# A nanobody against TdcF

The starting design is a 126-residue nanobody (VHH), and modelling finds no reliable way to seat it on its target, the TdcF protein from Oscillibacter. All structures and binding outcomes here are computed, and none comes from an assay.

Target: MKSAWSTPSAPRPSSWIAQVSKSDALGAAWVSGLISQEAGGEVITGTSVAEQTRLILENLKNIVEDMGLTMEHIIKTNIFMRDLKDFNEMDAVYRRYFNSENPPARQCVEAGVWGGLDVEISAVVVLR

Starting design: QVQLVESGGGLVQAGDSLRLSCAASGRTSDLYAMAWFRQAPGKEREFVAAIGWVFDFKYYADSVRGRFTISKDNAKNTVNLRMNSLKSEDTAIYYCAATNDGFPRSIGEPEDYNYWGQGTQVTVSS

Modelled complex:
């Protein structure tokens, strides 16, 4: 019923945290929070909110595509930002990855982000 | 209580490779990350690389990215630093460090680390 799934094309967290957790019964999957990190595990620091957002969303795209899906299958994004003064910078990049005619639900809040980074994004995906 | 012991330092020539090892003992299950720092004569201690002990992440300072590789062996409680394409500016005392902080505000600052080894000298001659 519930199963873990992962791809080496994006950062994989720890053995205690699945990159993706799928539910066949719900027809959906939950993607763990992504931060500014290369697929091999390297955290990329000292970059702008725009660059962090770009890397995160490229990683998310790689995950959904390796699942055989597209960014259009994302029904929810959860965005955590260290400082909401940078919201417009994040949002400008975010809009490049989603369609305004059928966007996912979104929440964006201010919170501490792991490793002193500025942005973290998690998502929910429909499996069809 | 965690104790850290570095090994593998020495004198090498520019362009050579060297592998440092850090053995951890004591309550290592409490650790969240381990790192290498270095200090050249007359300079401040600077970050080199870090690796997650529990979480799977790696950090590299810009000056070593692409040349150095950090790795771990949890079964042996060791962290290794493979240093390729060494330069004279890599000459320093290399320190192993570890932290039990599971939610660090920064991974590259010496103040974030609770445990330190005594260091191992790396000297790169031209």

Numbering is sequential along each chain, not by an antibody scheme. Every mutation is in the binder, and each trial is compared with the parent, the best design so far.

## The CDR2 and CDR3 loops

Trial 1 makes Lys58Leu in CDR2 and Arg105Leu in CDR3, neither position having defined contacts. In this variant, the predicted interaction with the target is about the same. Trading these positive charges for hydrophobic side chains leaves the pose unresolved, and the parent stays.

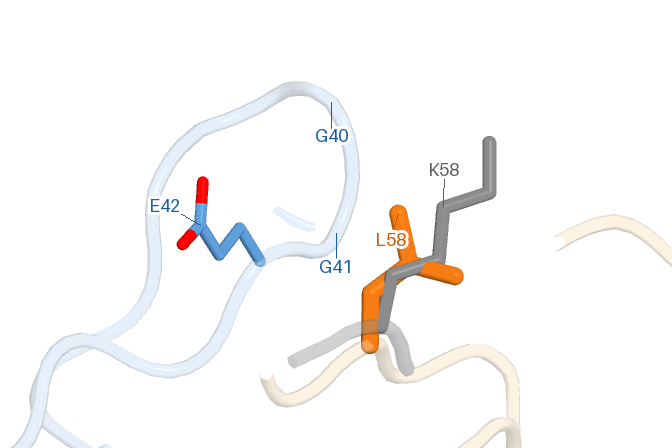
Lys58Leu near target Gly40, Gly41 and Glu42, with the old side chain gray, the new one orange and target residues blue. In every panel, a dashed line is a polar contact in that particular model; the text follows the consensus of the predictions, so the two can differ.

Trial 2 puts charges into the same loops with Tyr59Arg and Pro104Glu. The pair renders the binder less potent in the prediction and is dropped. With no dependable pose before or after, contacts cannot explain why.

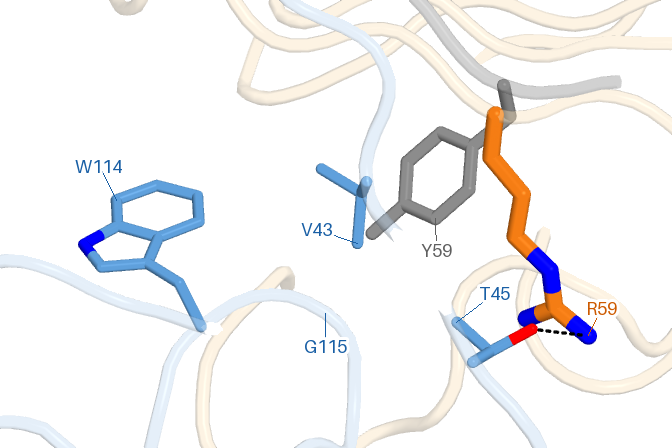
Tyr59Arg near target Val43, Thr45, Trp114 and Gly115.

Trial 3 combines Lys58Leu with Ser106Pro in CDR3, again without known contacts. With both made, recognition of the target is expected to improve, and this becomes the parent. A pose emerges: Leu58 lies against target Gly41 and forms backbone-to-backbone hydrogen bonds with Gly41 and Val43, while Pro106 rests on target Gly116. Proline may stiffen CDR3 usefully, since Leu58 brought no gain in trial 1, but neither mutation is tested alone.

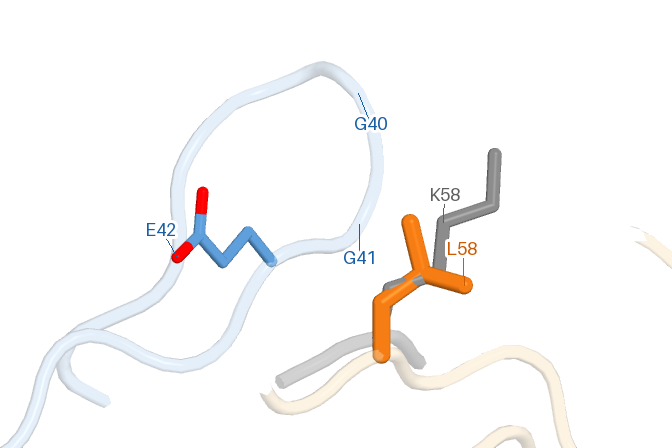
Lys58Leu beside target Gly40, Gly41 and Glu42.

## CDR2 and the target's N-terminal loop

Trial 4 makes Phe55Gln, replacing a ring that leans on target Ile17. Modelled with the target, the variant is seemingly a weaker binder and is set aside. The pose becomes uncertain again, suggesting that a polar amide cannot supply the ring's hydrophobic contact.

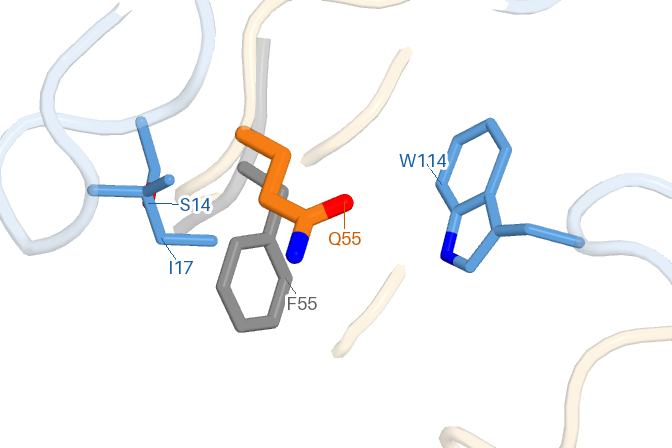
Phe55Gln with target Ser14, Ile17 and Trp114.

Trial 5 pairs Val54Lys with Pro106Tyr. Val54 grazes target Ser14 and Trp16, and Pro106 sits against target Gly116. The predicted interaction is greatly weakened, so neither is kept. No reliable pose remains, and either the long, charged lysine or the loss of proline's rigidity could be responsible.

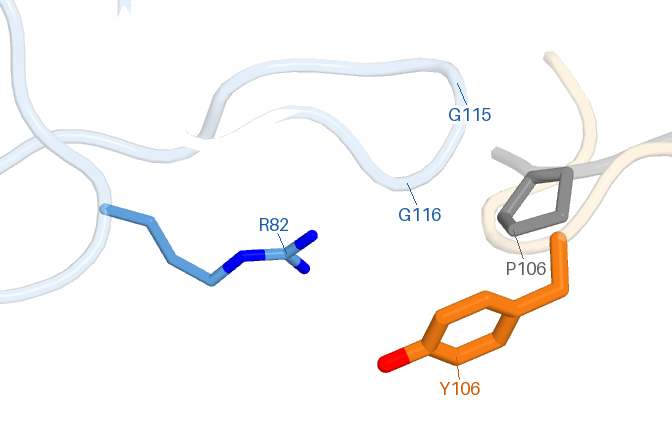
Pro106Tyr with target Arg82, Gly115 and Gly116.

Trial 6 changes the same lightly engaged valine alone, with Val54Ile. This leaves the binder neither more nor less potent in the model, and the parent stands. Isoleucine also only brushes target Ser14 and Trp16, so the extra carbon appears to add little. A new backbone hydrogen bond between binder Pro104 and target Gly116 brings no evident gain.

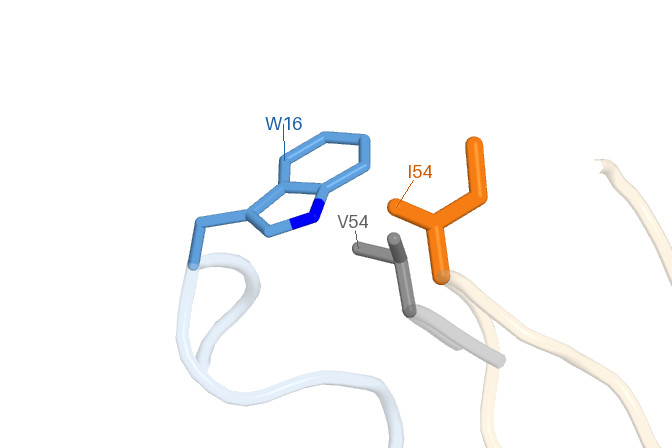
Val54Ile beside target Trp16.

Trial 7 makes Phe55Leu and Tyr59Trp. Phe55 contacts target Ile17, while Tyr59 lies across target Val43, Thr45 and Trp114. Should both be made, recognition is predicted to deteriorate, so they are dropped. Leu55 shifts to target Trp114, Trp59 keeps only Val43, and binder Phe57 picks up target Ile35, Gln37 and Val43. The loop seems to settle differently, and its new contacts may not repay those lost.

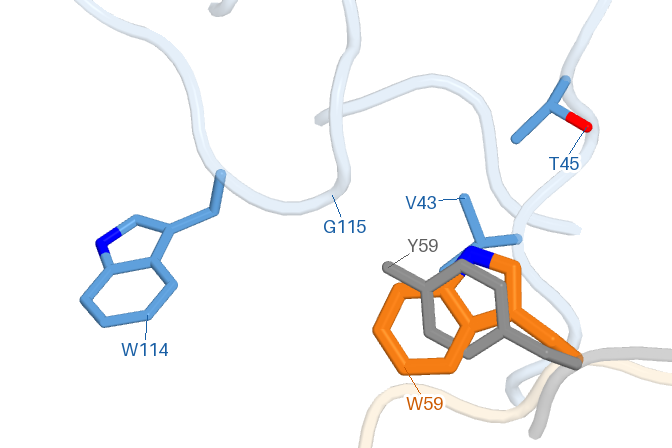
Tyr59Trp with target Val43, Thr45, Trp114 and Gly115.

Trial 8 makes Asp56Asn, where the aspartate only skims target Arg12, Pro13, Ser14 and Gln37. The modelled variant is a far stronger binder and becomes the parent. Asn56 hydrogen-bonds to the backbone of target Arg12, nestles against Pro13, and uses its own backbone to bond with Pro13 and Gln37. Binder Leu58 also gains contact with target Glu42, and Pro106 with target Gly115. The likely reason is that an amide can donate a hydrogen bond to a backbone carbonyl, which a charged carboxylate cannot.

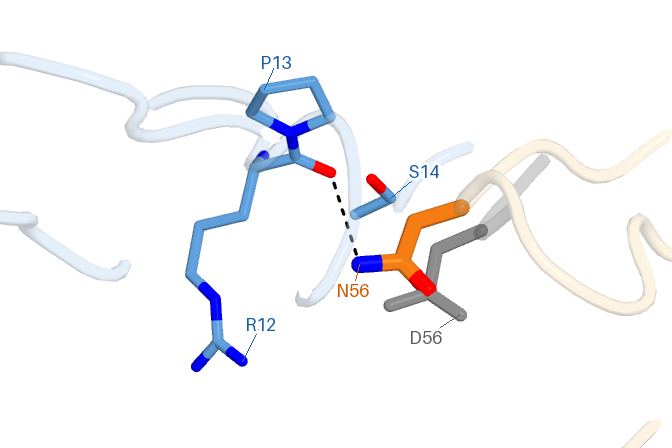
Asp56Asn with target Arg12, Pro13 and Ser14.

## CDR2 along target Gly40 to Thr45

Trial 9 makes Leu58Arg and Tyr59Met. Leu58 touches target Gly41 and Glu42 alongside its backbone bonds, and Tyr59 covers target Val43 and Thr45. The predicted interaction is preserved without clear gain, so the parent stays. Arg58 retains the backbone bonds and adds a hydrogen bond to the backbone of target Gly40, while Met59 keeps only Thr45. CDR3 gains contact with target Trp114 but loses it at Gly115. Position 58 probably tolerates the swap because it binds largely through its main chain.

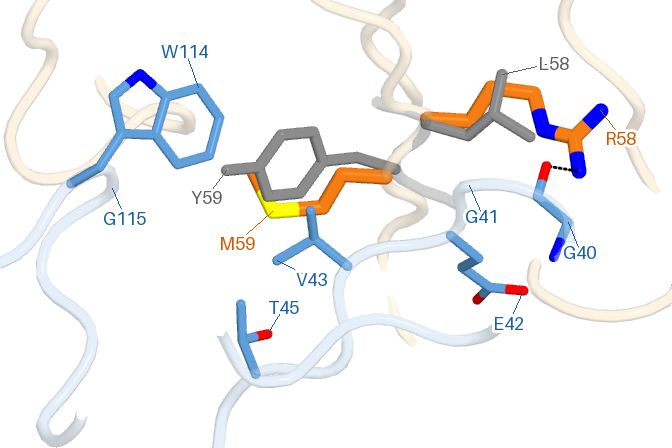
Leu58Arg and Tyr59Met with target Gly40 to Val43, Thr45, Trp114 and Gly115.

Trial 10 pairs Leu58Arg with Phe55Ala, removing a ring that now lightly touches target Pro13, Ser14 and Ile17. This renders the binder less potent in the prediction and is not kept. Arg58 bonds as in trial 9, but Ala55 just reaches target Ser14, and binder Asn56 loses its backbone bond to target Pro13. Since arginine was tolerated before, suspicion falls on the missing ring, which may brace its neighbour.

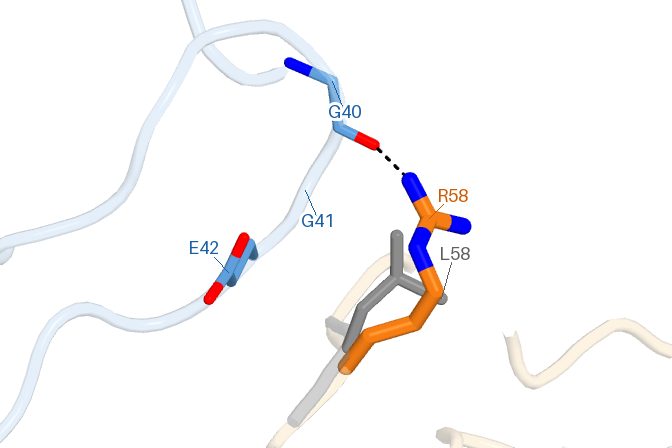
Leu58Arg beside target Gly40, Gly41 and Glu42.

Trial 11 makes Val54Tyr and Asn56Leu. Val54 is in faint contact with target Ser14 and Trp16, and Asn56 bonds to target Arg12, Pro13 and Gln37. Recognition is expected to deteriorate sharply, and both are discarded. Tyr54 meets target Trp16 and bonds through its backbone to Ser14. Leu56 keeps the Gln37 bond and touches target Gly41 but loses Arg12 and Pro13, while binder Pro106 leaves target Gly115 and Gly116. Losing the amide is a plausible cause, though tyrosine's bulk may contribute.

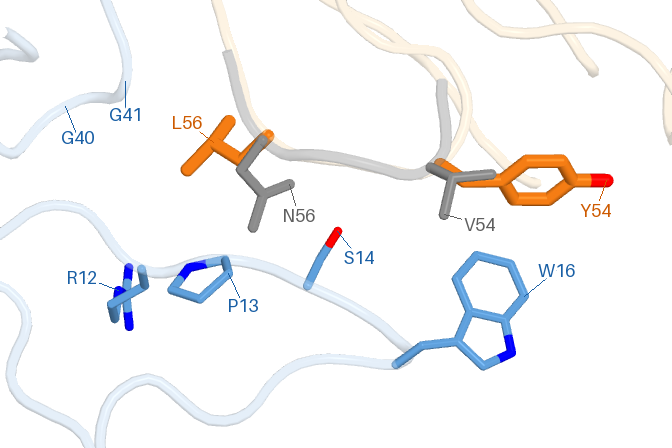
Asn56Leu and Val54Tyr with target Arg12, Pro13, Ser14, Trp16, Gly40 and Gly41.

## Around target Trp114 and the neighbouring loops

Trial 12 makes Tyr32Lys in CDR1 and Phe57Tyr. Tyr32 grazes target Trp114, and Phe57 presses against it. The modelled variant is seemingly a weaker binder, so the parent stands. Lys32 finds no lasting contact, while Tyr57 spreads over target Ile35, Gln37, Val43, Trp114 and Gly115. Despite other gains nearby, binder Asn56 loses target Pro13 and Leu58 loses target Glu42. Broader contact may come at the price of displacing CDR2.

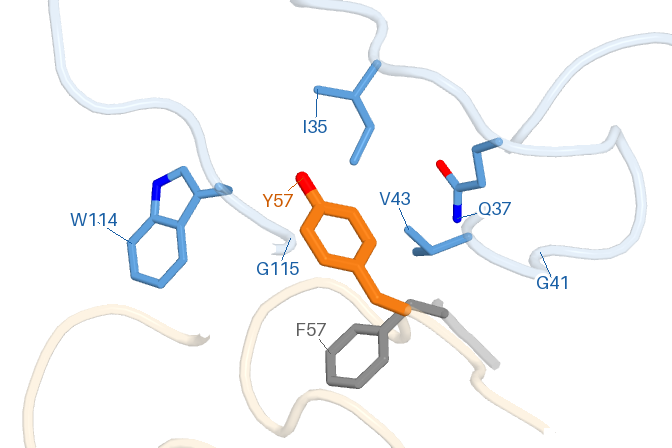
Phe57Tyr with target Ile35, Gln37, Gly41, Val43, Trp114 and Gly115.

Trial 13 makes Phe55Asn and Phe57Leu. The first ring skims target Pro13, Ser14 and Ile17, and the second meets target Trp114. The predicted interaction is greatly weakened, and the pair is dropped. The model can no longer place the binder reliably, suggesting that one or both rings help seat CDR2.

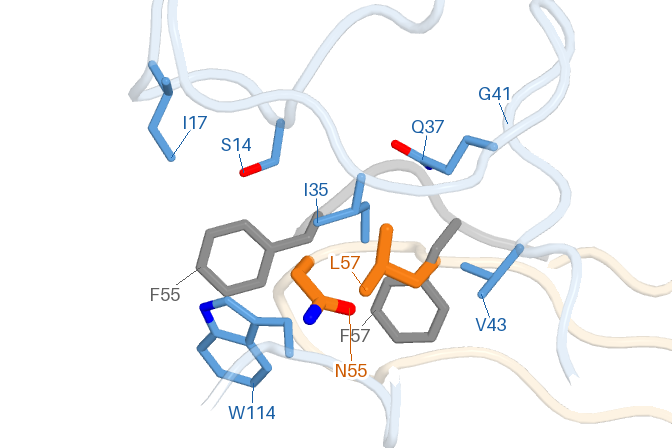
Phe57Leu and Phe55Asn with target Ser14, Ile17, Ile35, Gln37, Gly41, Val43 and Trp114.

Trial 14 makes Val54Asp and Pro104Thr. Val54 still only brushes target Ser14 and Trp16, while Pro104 rests on target Trp114. The pair renders the binder more potent in the prediction and gives a new parent. Asp54 hydrogen-bonds to target Ser14 and Ser15, including the Ser15 backbone. Thr104 just reaches target Gly116, and Pro106 loosens from target Gly115. However, binder Tyr32 now hydrogen-bonds to target Trp114, and binder Phe103 lies against Trp114 and pairs backbones with Gly115. A short carboxylate suits serine hydroxyls, and threonine may let CDR3 resettle, but their contributions cannot be separated.

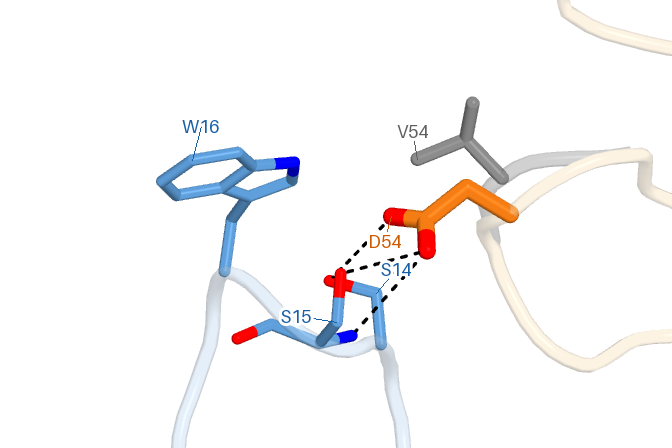
Val54Asp with target Ser14, Ser15 and Trp16.

Trial 15 makes Phe103Pro and Gly108Tyr in CDR3. Phe103 engages target Trp114 and Gly115, whereas Gly108 has no persistent contact. Recognition is predicted to deteriorate, so neither is retained. Pro103 keeps both partners, and Tyr108 touches and hydrogen-bonds to target Thr45. Yet binder Tyr32 loses its bond to target Trp114, and Asn56 its bond to target Pro13. Reshaping CDR3 may disturb the other loops.

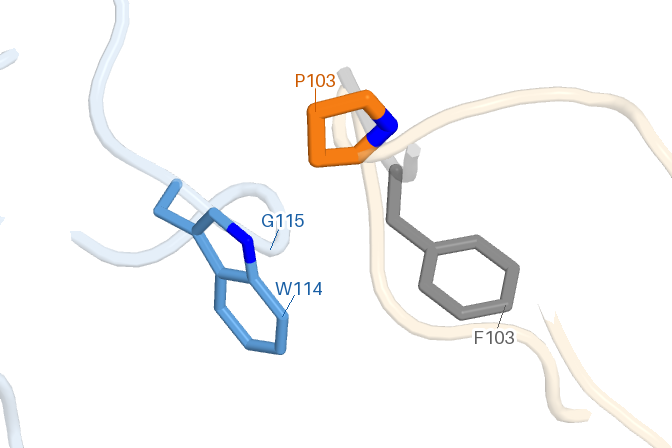
Phe103Pro with target Trp114 and Gly115.

Trial 16 makes Tyr59Phe and Pro106Leu. Tyr59 covers target Val43 and Thr45 and hydrogen-bonds to the latter, while Pro106 grazes target Gly115 and Gly116. The modelled variant is seemingly a weaker binder and is set aside. Phe59 keeps both partners and adds target Trp114, but lacks the hydroxyl for the hydrogen bond. Leu106 makes no stable contact, and binder Phe103 loses target Trp114 and Gly115, hinting that proline holds CDR3 in shape.

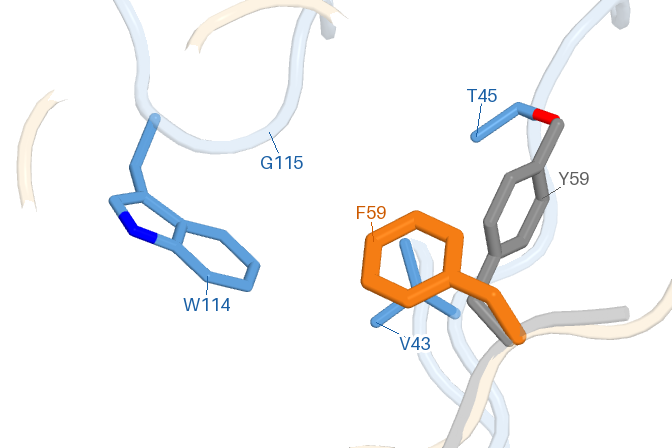
Tyr59Phe with target Val43, Thr45, Trp114 and Gly115.

## The whole interface

The best design comes from trial 14 and carries Val54Asp, Asp56Asn, Lys58Leu, Pro104Thr and Ser106Pro. It has a confidently modelled interface and is predicted to bind far better than the start.

Final design: QVQLVESGGGLVQAGDSLRLSCAASGRTSDLYAMAWFRQAPGKEREFVAAIGWDFNFLYYADSVRGRFTISKDNAKNTVNLRMNSLKSEDTAIYYCAATNDGFTRPIGEPEDYNYWGQGTQVTVSS

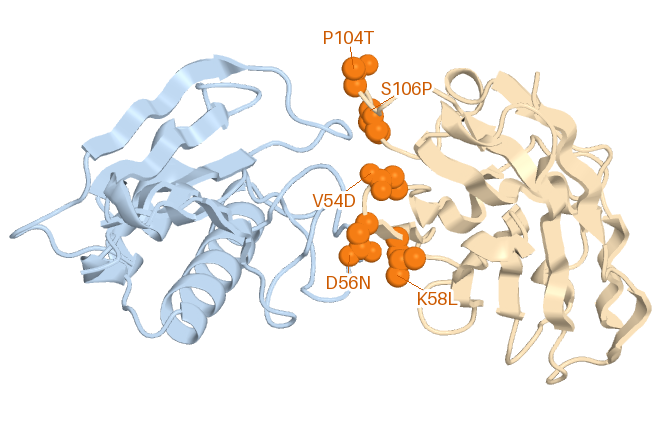
The final complex, with the target pale blue, the binder pale orange and side chains that differ from the start as orange spheres.

The predictions favor a CDR2 that meets the target's loops with short polar side chains and main-chain hydrogen bonds. Binder Asp54 suits target Ser14 and Ser15, and Asn56, the clearest single gain, suits the backbone at target Arg12 and Pro13. Position 58 pairs backbones with target Gly41 and Val43 and appears to accept leucine or arginine. Beside it, Tyr59 reaches target Val43 and Thr45, while framework Tyr60 and Arg65 meet target Glu42, the arginine through a salt bridge.

Around target Trp114, the models favor aromatic and hydrophobic side chains: binder Tyr32, Phe55, Phe57, Phe103 and Ile107. Pro106 seems worth keeping for loop shape. The predictions argue against replacing Phe55, putting aspartate or leucine at 56, and, less certainly, long or bulky residues at 54. Above all, they discourage adding contacts at the expense of Asn56's hold on the target backbone.